# Side-chain recognition between a nanobody and an Enterococcus DUF960 protein

The target was a DUF960 domain-containing protein from Enterococcus: MFQNKGQRYVTKGVMDSLPVELQALCWNLIDQNSQKQLPLDYLQIFEFSTEKGNQKLVHRQEEPEERKEYLISPKLRLKSVSQKIWVIDSGEYQTMLLPEEY

The starting binder was a 125-residue nanobody: QVQLQESGGGLVQPGSSLRLSCAASGFTFSRYLMHWVRQAPGKGPEWVSIINPSGNYTNYATSVKGRFSISRDNPSKTLYLQMNSLRPEDSAVYYCARLLFSLSGGYLYIDFDYRGQGTQVTVSS

Modelled complex:
Amino acid sequence: MFQNKGQRYVTKGVMDSLPVELQALCWNLIDQNSQKQLPLDYLQIFEFSTEKGNQKLVHRQEEPEERKEYLISPKLRLKSVSQKIWVIDSGEYQTMLLPEEY
Amino acid sequence: QVQLQESGGGLVQPGSSLRLSCAASGFTFSRYLMHWVRQAPGKGPEWVSIINPSGNYTNYATSVKGRFSISRDNPSKTLYLQMNSLRPEDSAVYYCARLLFSLSGGYLYIDFDYRGQGTQVTVSS
């Protein structure tokens, strides 16, 4: 999964709720794992949350089960985000969306 | 050494088009997200547009969406910004940069790596 060079889409819901820097980060994390030839699930899950004023990101997938946690540097000066984001590989294209948009 | 050289700016009238170029050297251009930033006199930097390594993800600031188009040619190591329907508020020095991600001390850092002198765009009647 995520080996196809097809077009990548971002929904209006994501455009309105997630800063472009964090969108780019999510795509970059997928691409880094793909370049390492790690087995990627068709569904990539990104959970942005705030913990005591810190921006946290959990990147996970279900099959094979993987979970990685990051703290995003406060010097970035982005608006704090509490949002779950999905990226789905549909074979010919890939879509970043809010779970409620599925 | 990492080098980025912007070109293609100029003095134009409102409604005109310009195409900016950014020539890259000293790194594997095809592996990096690239973006355009602009800075008007007396203002802080404003992000304009981003493109991923394969060119299949692009995004734009609201102020330029629908008028500007980012693209890249990886074989020639060149980044482009097609600017249509130019307005006086688009007047600025335009810079290209790499987007860098790094992990240090449990923190994920997102940095913009600027190297060039920029190219001046002036939109005036």

The site combined a helical face of the target, including Val20, Ala24, Leu25 and Asn28, with strands around Arg8 and Tyr70 to Ile72. Initially, the nanobody's CDR2 loop lay between Arg8 and the helix, while CDR3 spanned the helix and the Tyr70 strand. Numbering is sequential along each chain and follows no antibody scheme.

All structures and binding outcomes here were computed, not measured.

## Round 1: L108I

The L108I variant was predicted to gain affinity over the starting design and was carried forward. Like leucine, isoleucine at this CDR3 position rested against target Leu25 and Tyr70 and formed main-chain hydrogen bonds with Leu71 and Ser73. Its contact with target Ile72 lapsed, as did that of binder Tyr107 with Ser73, so the contacts did not explain the gain.

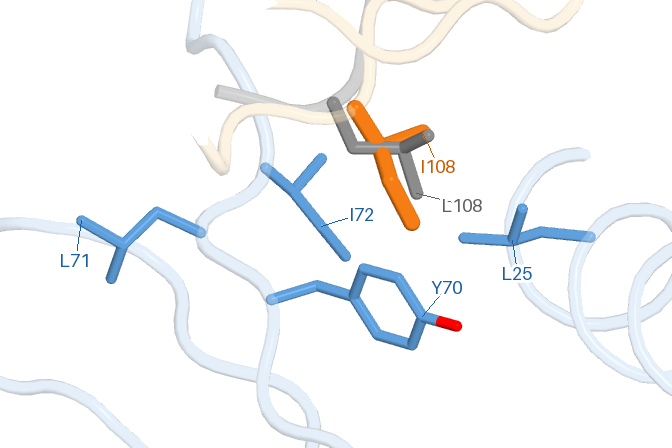
L108I, with the old side chain gray, the new one orange, and target Leu25, Tyr70, Leu71 and Ile72 blue. The close-ups each come from a single predicted structure, whose polar contacts are dashed; the description keeps to bonds found in a majority of the models.

## Round 2: I108H

In the model, I108H bound far worse than the best design so far. No reliable binding geometry emerged. Polar histidine was probably a poor substitute for isoleucine against the hydrophobic surface of target Leu25 and Tyr70.

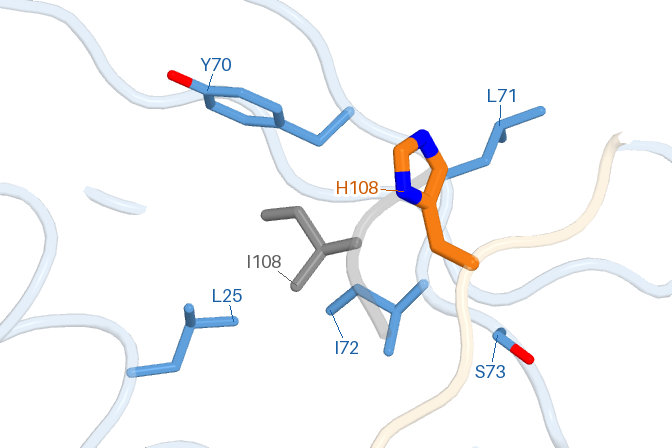
I108H laid onto the earlier pose, beside target Leu25 and Tyr70 to Ser73.

## Round 3: Y57R

Against the best design so far, Y57R was predicted to bind far worse. The CDR2 tyrosine had touched target Arg8 and Trp27 and hydrogen-bonded to Gln23, whereas arginine met only Met15. The nanobody shifted, and its Asn56 lost hydrogen bonds to target Gly6 and Arg8. Losing the ring and its hydroxyl may have unseated the loop.

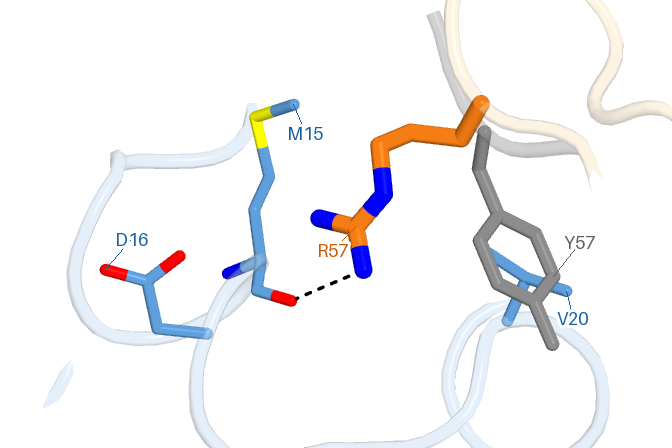
Y57R near target Met15, Asp16 and Val20, with the old binder laid onto the new pose.

## Round 4: N56G and Y57M

With N56G and Y57M together, computed affinity went down. Glycine gave up the hydrogen bonds that Asn56 had made with target Gly6, Gln7 and Arg8, while methionine left tyrosine's partners for Met15 and Val20. The binder moved, and its Asn59 lost a hydrogen bond to target Gln23. The new hydrophobic contacts apparently did not repay these polar losses, although neither CDR2 mutation was tested alone.

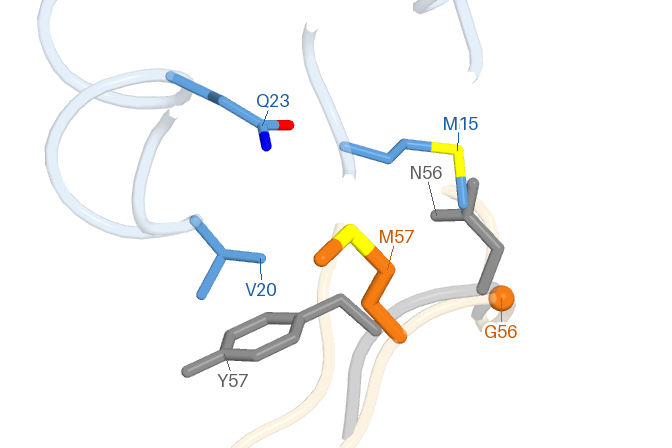
N56G and Y57M near target Met15, Val20 and Gln23, with the old binder laid onto the new pose.

## Round 5: F101T

The F101T variant bound far worse in the prediction. The CDR3 phenylalanine had covered Ala24, Leu25 and Asn28 on the target helix. Small, polar threonine probably could not replace that broad surface, but the variant could not be placed with enough certainty to show its contacts.

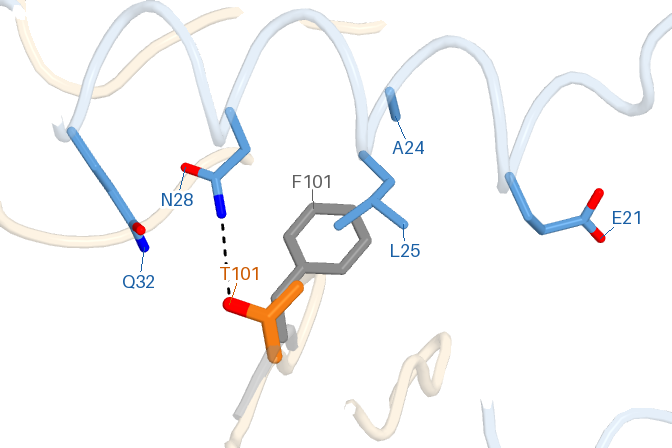
F101T beside target Ala24, Leu25 and Asn28.

## Round 6: N52H

N52H appeared to help modelled binding and joined L108I in the best design so far. The CDR2 asparagine had only grazed target Arg8 and Asp31. Histidine, in a shifted complex, lay against Met15 and Val20, whose nonpolar side chains may have suited its flat ring.

The shift also redistributed contacts. Binder Asn56 lost its hydrogen bonds to target Gly6 and Arg8, and framework Trp47 left target Val20. In exchange, binder Arg31 reached the Gly6 backbone and settled against Arg8.

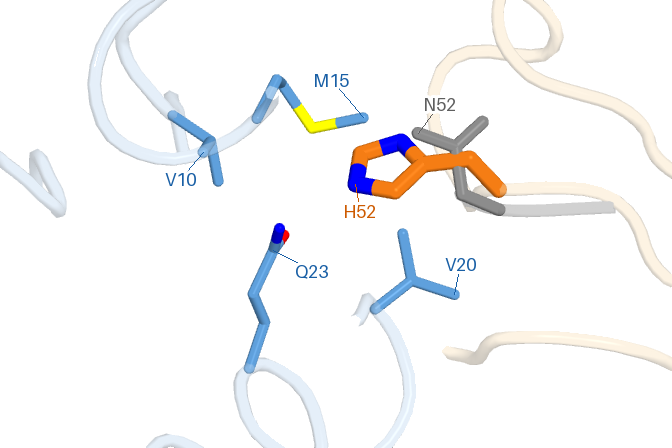
N52H near target Val10, Met15, Val20 and Gln23, with the old binder laid onto the new pose.

## Round 7: R31D

The R31D variant was expected to lose affinity. The CDR1 arginine had hydrogen-bonded to the backbone of target Asn4 and Gly6 and lain along Lys5 and Arg8. Aspartate scarcely reached Lys5, and binder His52 lost target Met15. Although a negative charge might seem suited to this basic patch, reach and hydrogen-bond donation apparently mattered more.

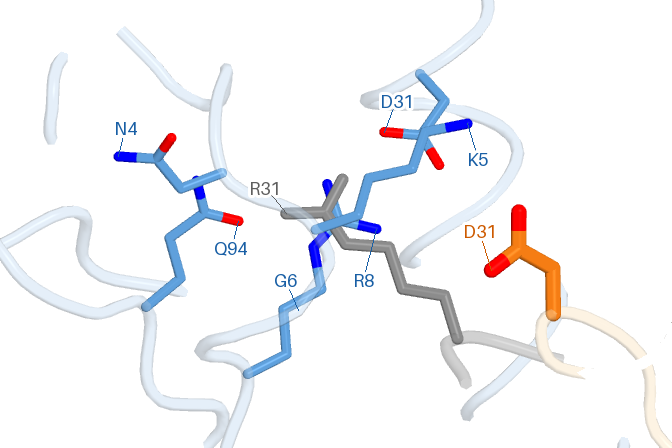
R31D beside target Asn4, Lys5, Gly6 and Arg8.

## Round 8: Y107L and I110K

According to the model, the variant carrying Y107L and I110K bound far worse. In CDR3, Leu107 kept tyrosine's contacts with target Leu71 and Ser73 and added Ile72. Lys110 leaned on target Leu76, which isoleucine had only brushed. A positive charge near that leucine and target Lys75 may have been costly, but the pairing left the cause unresolved.

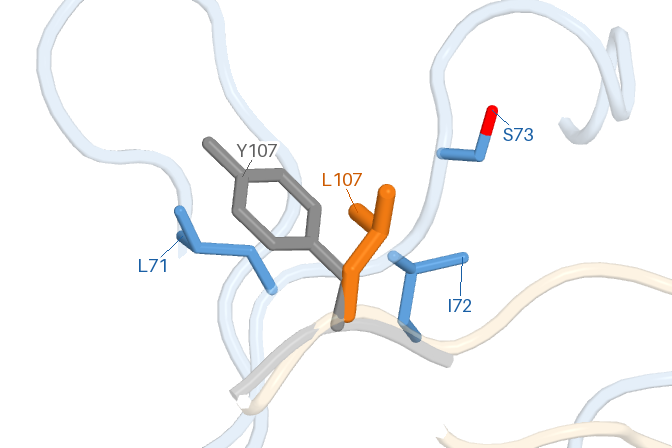
Y107L beside target Leu71, Ile72 and Ser73.

## Round 9: I110W

Compared with the best design so far, I110W was predicted to bind worse. Where isoleucine had made glancing contacts, tryptophan met target Glu21, Leu22, Ile72, Ser73, Lys75 and Leu78 and hydrogen-bonded to the Ser73 backbone. These richer contacts did not account for the loss, a reminder that a larger interface need not be a more favorable one.

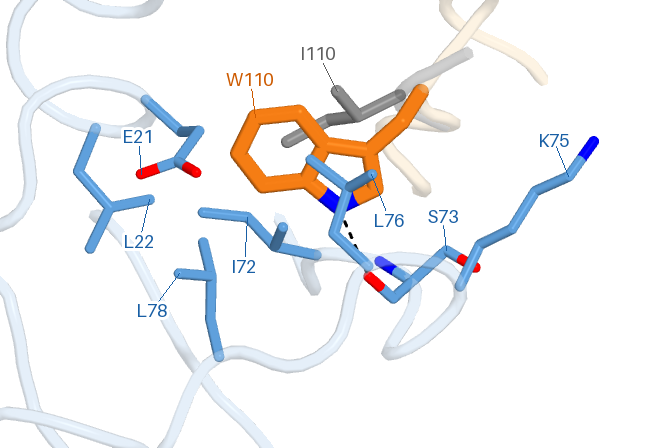
I110W among target Glu21, Leu22, Ile72, Ser73, Lys75, Leu76 and Leu78.

## Round 10: T28E and F101M

Under T28E and F101M, predicted affinity fell sharply. Thr28 in CDR1 had only skimmed target Lys5, whereas binder Phe101 had sat on the helix. The variant gave no dependable structure. Replacing a rigid ring with flexible methionine was a plausible cause, though an effect of the glutamate could not be excluded.

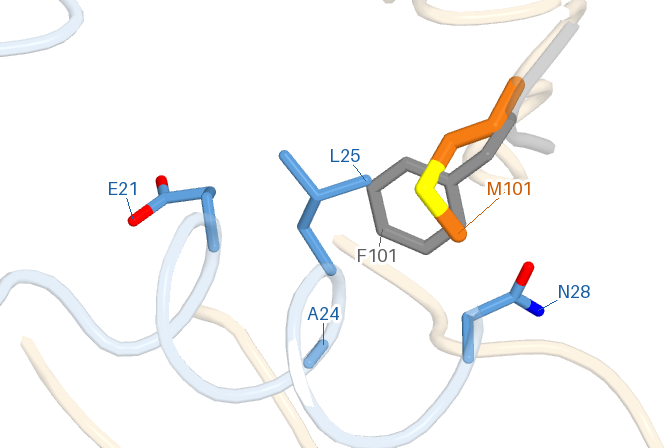
F101M beside target Glu21, Ala24, Leu25 and Asn28.

## Round 11: F101Y

The F101Y variant bound far worse in the model. Tyrosine retained the contacts with target Ala24, Leu25 and Asn28 and added a hydrogen bond to the Glu21 backbone. Elsewhere, however, binder Arg31 no longer rested on target Arg8, nor binder His52 on Met15. Accommodating the hydroxyl may have disturbed the fit of the other loops.

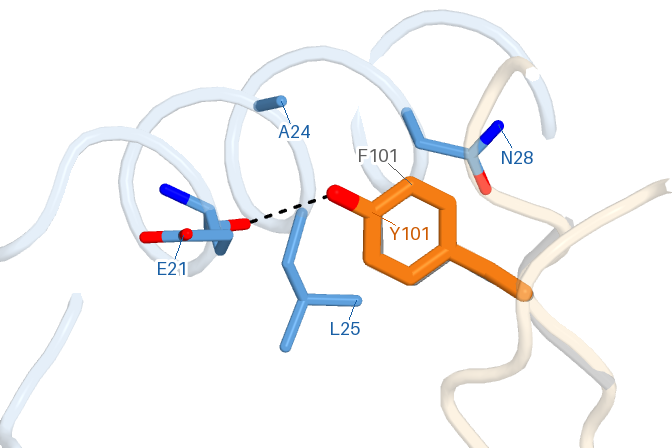
F101Y beside target Glu21, Ala24, Leu25 and Asn28.

## Round 12: R31N

R31N seemed to hurt computed binding. Asparagine lost arginine's hydrogen bonds to target Asn4 and Gly6 and made only marginal contact with Lys5. Since neutral asparagine and acidic aspartate both fell short, relieving the like-charge pairing with target Arg8 was apparently not worth losing the long side chain.

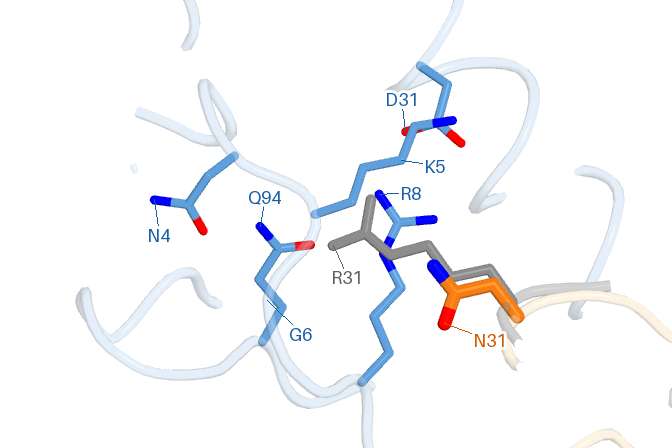
R31N beside target Asn4, Lys5, Gly6 and Arg8.

## Round 13: F112L

The F112L variant was predicted to lose affinity. Neither residue at this CDR3 position touched the target consistently, yet binder Arg31 lost contacts with target Gly6 and Arg8, and binder His52 parted from Met15. The phenylalanine may have acted indirectly, by supporting the shape of the binding surface.

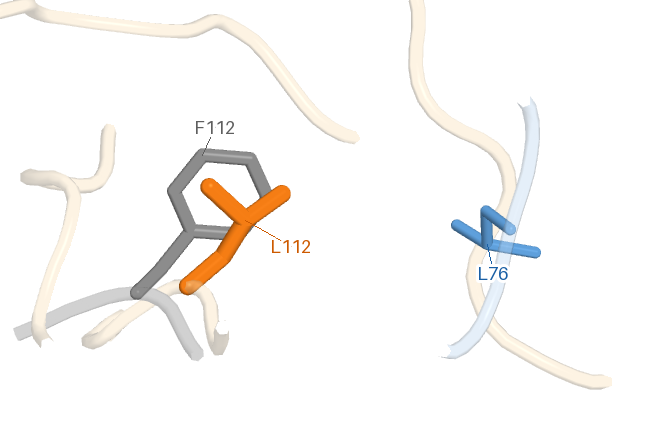
F112L shown with target Leu76.

## Round 14: L33Y and Y109W

The variant combining L33Y and Y109W was computed to bind far worse. In CDR1, Tyr33 kept target Ala24 but lost Val20, while Trp109 in CDR3 kept target Ser73 and added Lys75. The nanobody repositioned, its His52 hydrogen-bonding to target Asp31 and its Arg31 leaving Gly6 and Arg8. Added bulk at either position could have caused the move.

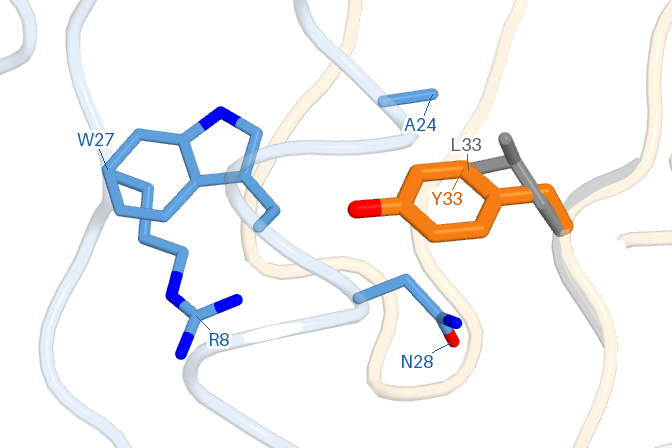
L33Y near target Arg8, Ala24, Trp27 and Asn28, with the old binder laid onto the new pose.

## Round 15: F101H

Relative to the best design so far, F101H was predicted to bind far worse. Histidine touched the same helical residues as phenylalanine and added a hydrogen bond to target Asn28, while binder His52 lost target Met15. As with tyrosine, a polar bond did not compensate, suggesting that this patch preferred a wholly nonpolar ring.

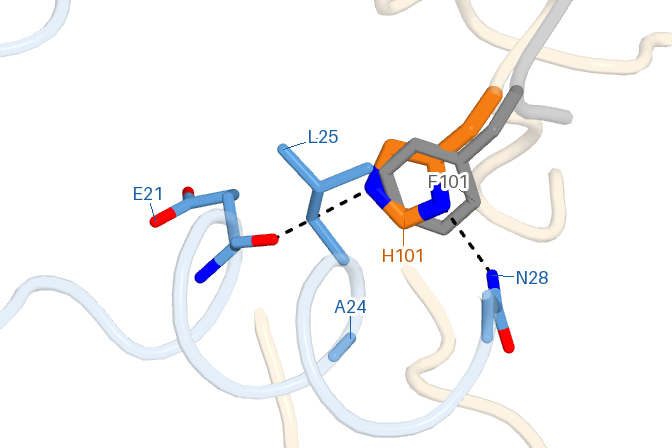
F101H beside target Glu21, Ala24, Leu25 and Asn28.

## Round 16: L33I

With L33I, modelled affinity held roughly steady, and Leu33 was retained. Both isomers lay against target Val20 and Ala24. This small hydrophobic patch seemed indifferent to where the side chain branched.

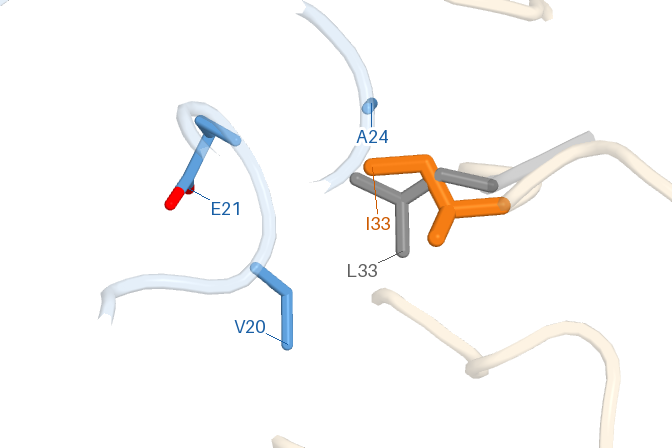
L33I beside target Val20, Glu21 and Ala24.

## Round 17: L103I and Y107L

The variant with L103I and Y107L bound better in the prediction, and both CDR3 mutations were carried forward. Ile103 still met target Tyr70, and Leu107 still met target Leu71 and Ser73, while binder Ile108 gained contact with Ile72. The loop may have fitted the strand more closely, although neither mutation could be credited alone. Leu107 was acceptable here, which cast further suspicion on Lys110 in round 8.

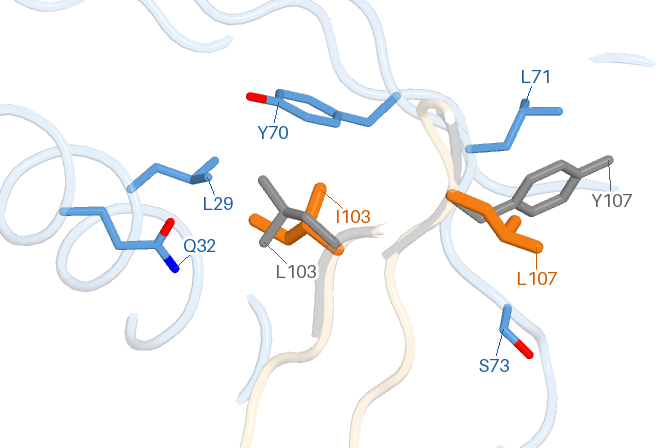
L103I and Y107L near target Leu29, Gln32, Tyr70, Leu71 and Ser73.

## Round 18: G106D

G106D appeared to weaken predicted binding. Aspartate preserved glycine's main-chain hydrogen bond with target Leu71 and added a salt bridge to Lys68, so the contacts offered no explanation. This part of CDR3 may have needed a backbone conformation that glycine adopts more easily.

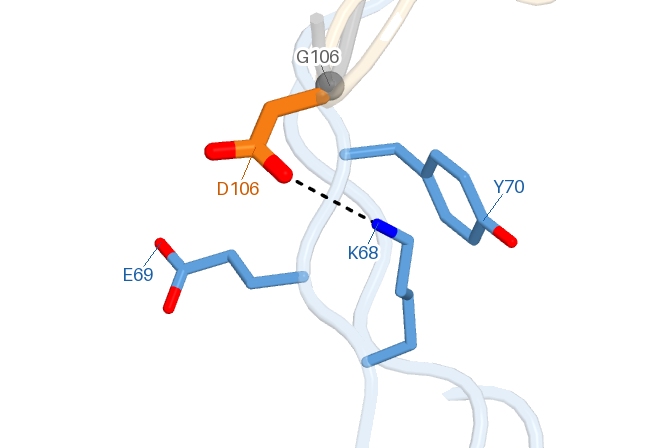
G106D beside target Lys68, Glu69 and Tyr70.

## The design with N52H, L103I, Y107L and L108I

The best design overall came from round 17 and was predicted to bind far better than the start, with a confidently modelled interface.

Its sequence was: QVQLQESGGGLVQPGSSLRLSCAASGFTFSRYLMHWVRQAPGKGPEWVSIIHPSGNYTNYATSVKGRFSISRDNPSKTLYLQMNSLRPEDSAVYYCARLLFSISGGLIYIDFDYRGQGTQVTVSS

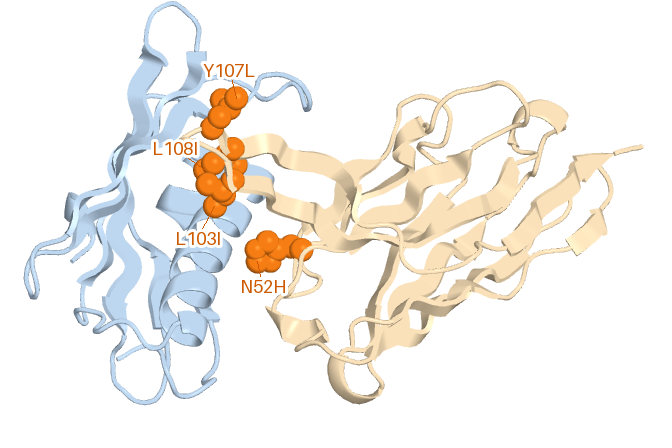
The whole complex, with the target pale blue, the binder pale orange and the side chains of N52H, L103I, Y107L and L108I as orange spheres.

## What the target asked of a binder

On the target's helical face, the predictions favored binder Phe101 over Ala24, Leu25 and Asn28, leucine or isoleucine at position 33 against Val20 and Ala24, and His52 and Tyr57 against Met15 and Val20. Along the Tyr70 strand, they favored aliphatic side chains at binder positions 103, 107 and 108, with main-chain hydrogen bonds from Gly106 and Ile108. Near the target's N-terminus, they preferred the long, hydrogen-bonding Arg31 despite the neighboring positive charge.

They disfavored replacing binder Phe101, shortening Arg31, and placing arginine at 57, aspartate at 106, histidine at 108, tryptophan at 110 or leucine at 112. Lysine at 110 and larger rings at 33 and 109 were suspect, though tested only in pairs. Overall, the predictions favored well-fitted nonpolar surfaces and bonds to the target's backbone, but an extra hydrogen bond or salt bridge did not by itself make a better design.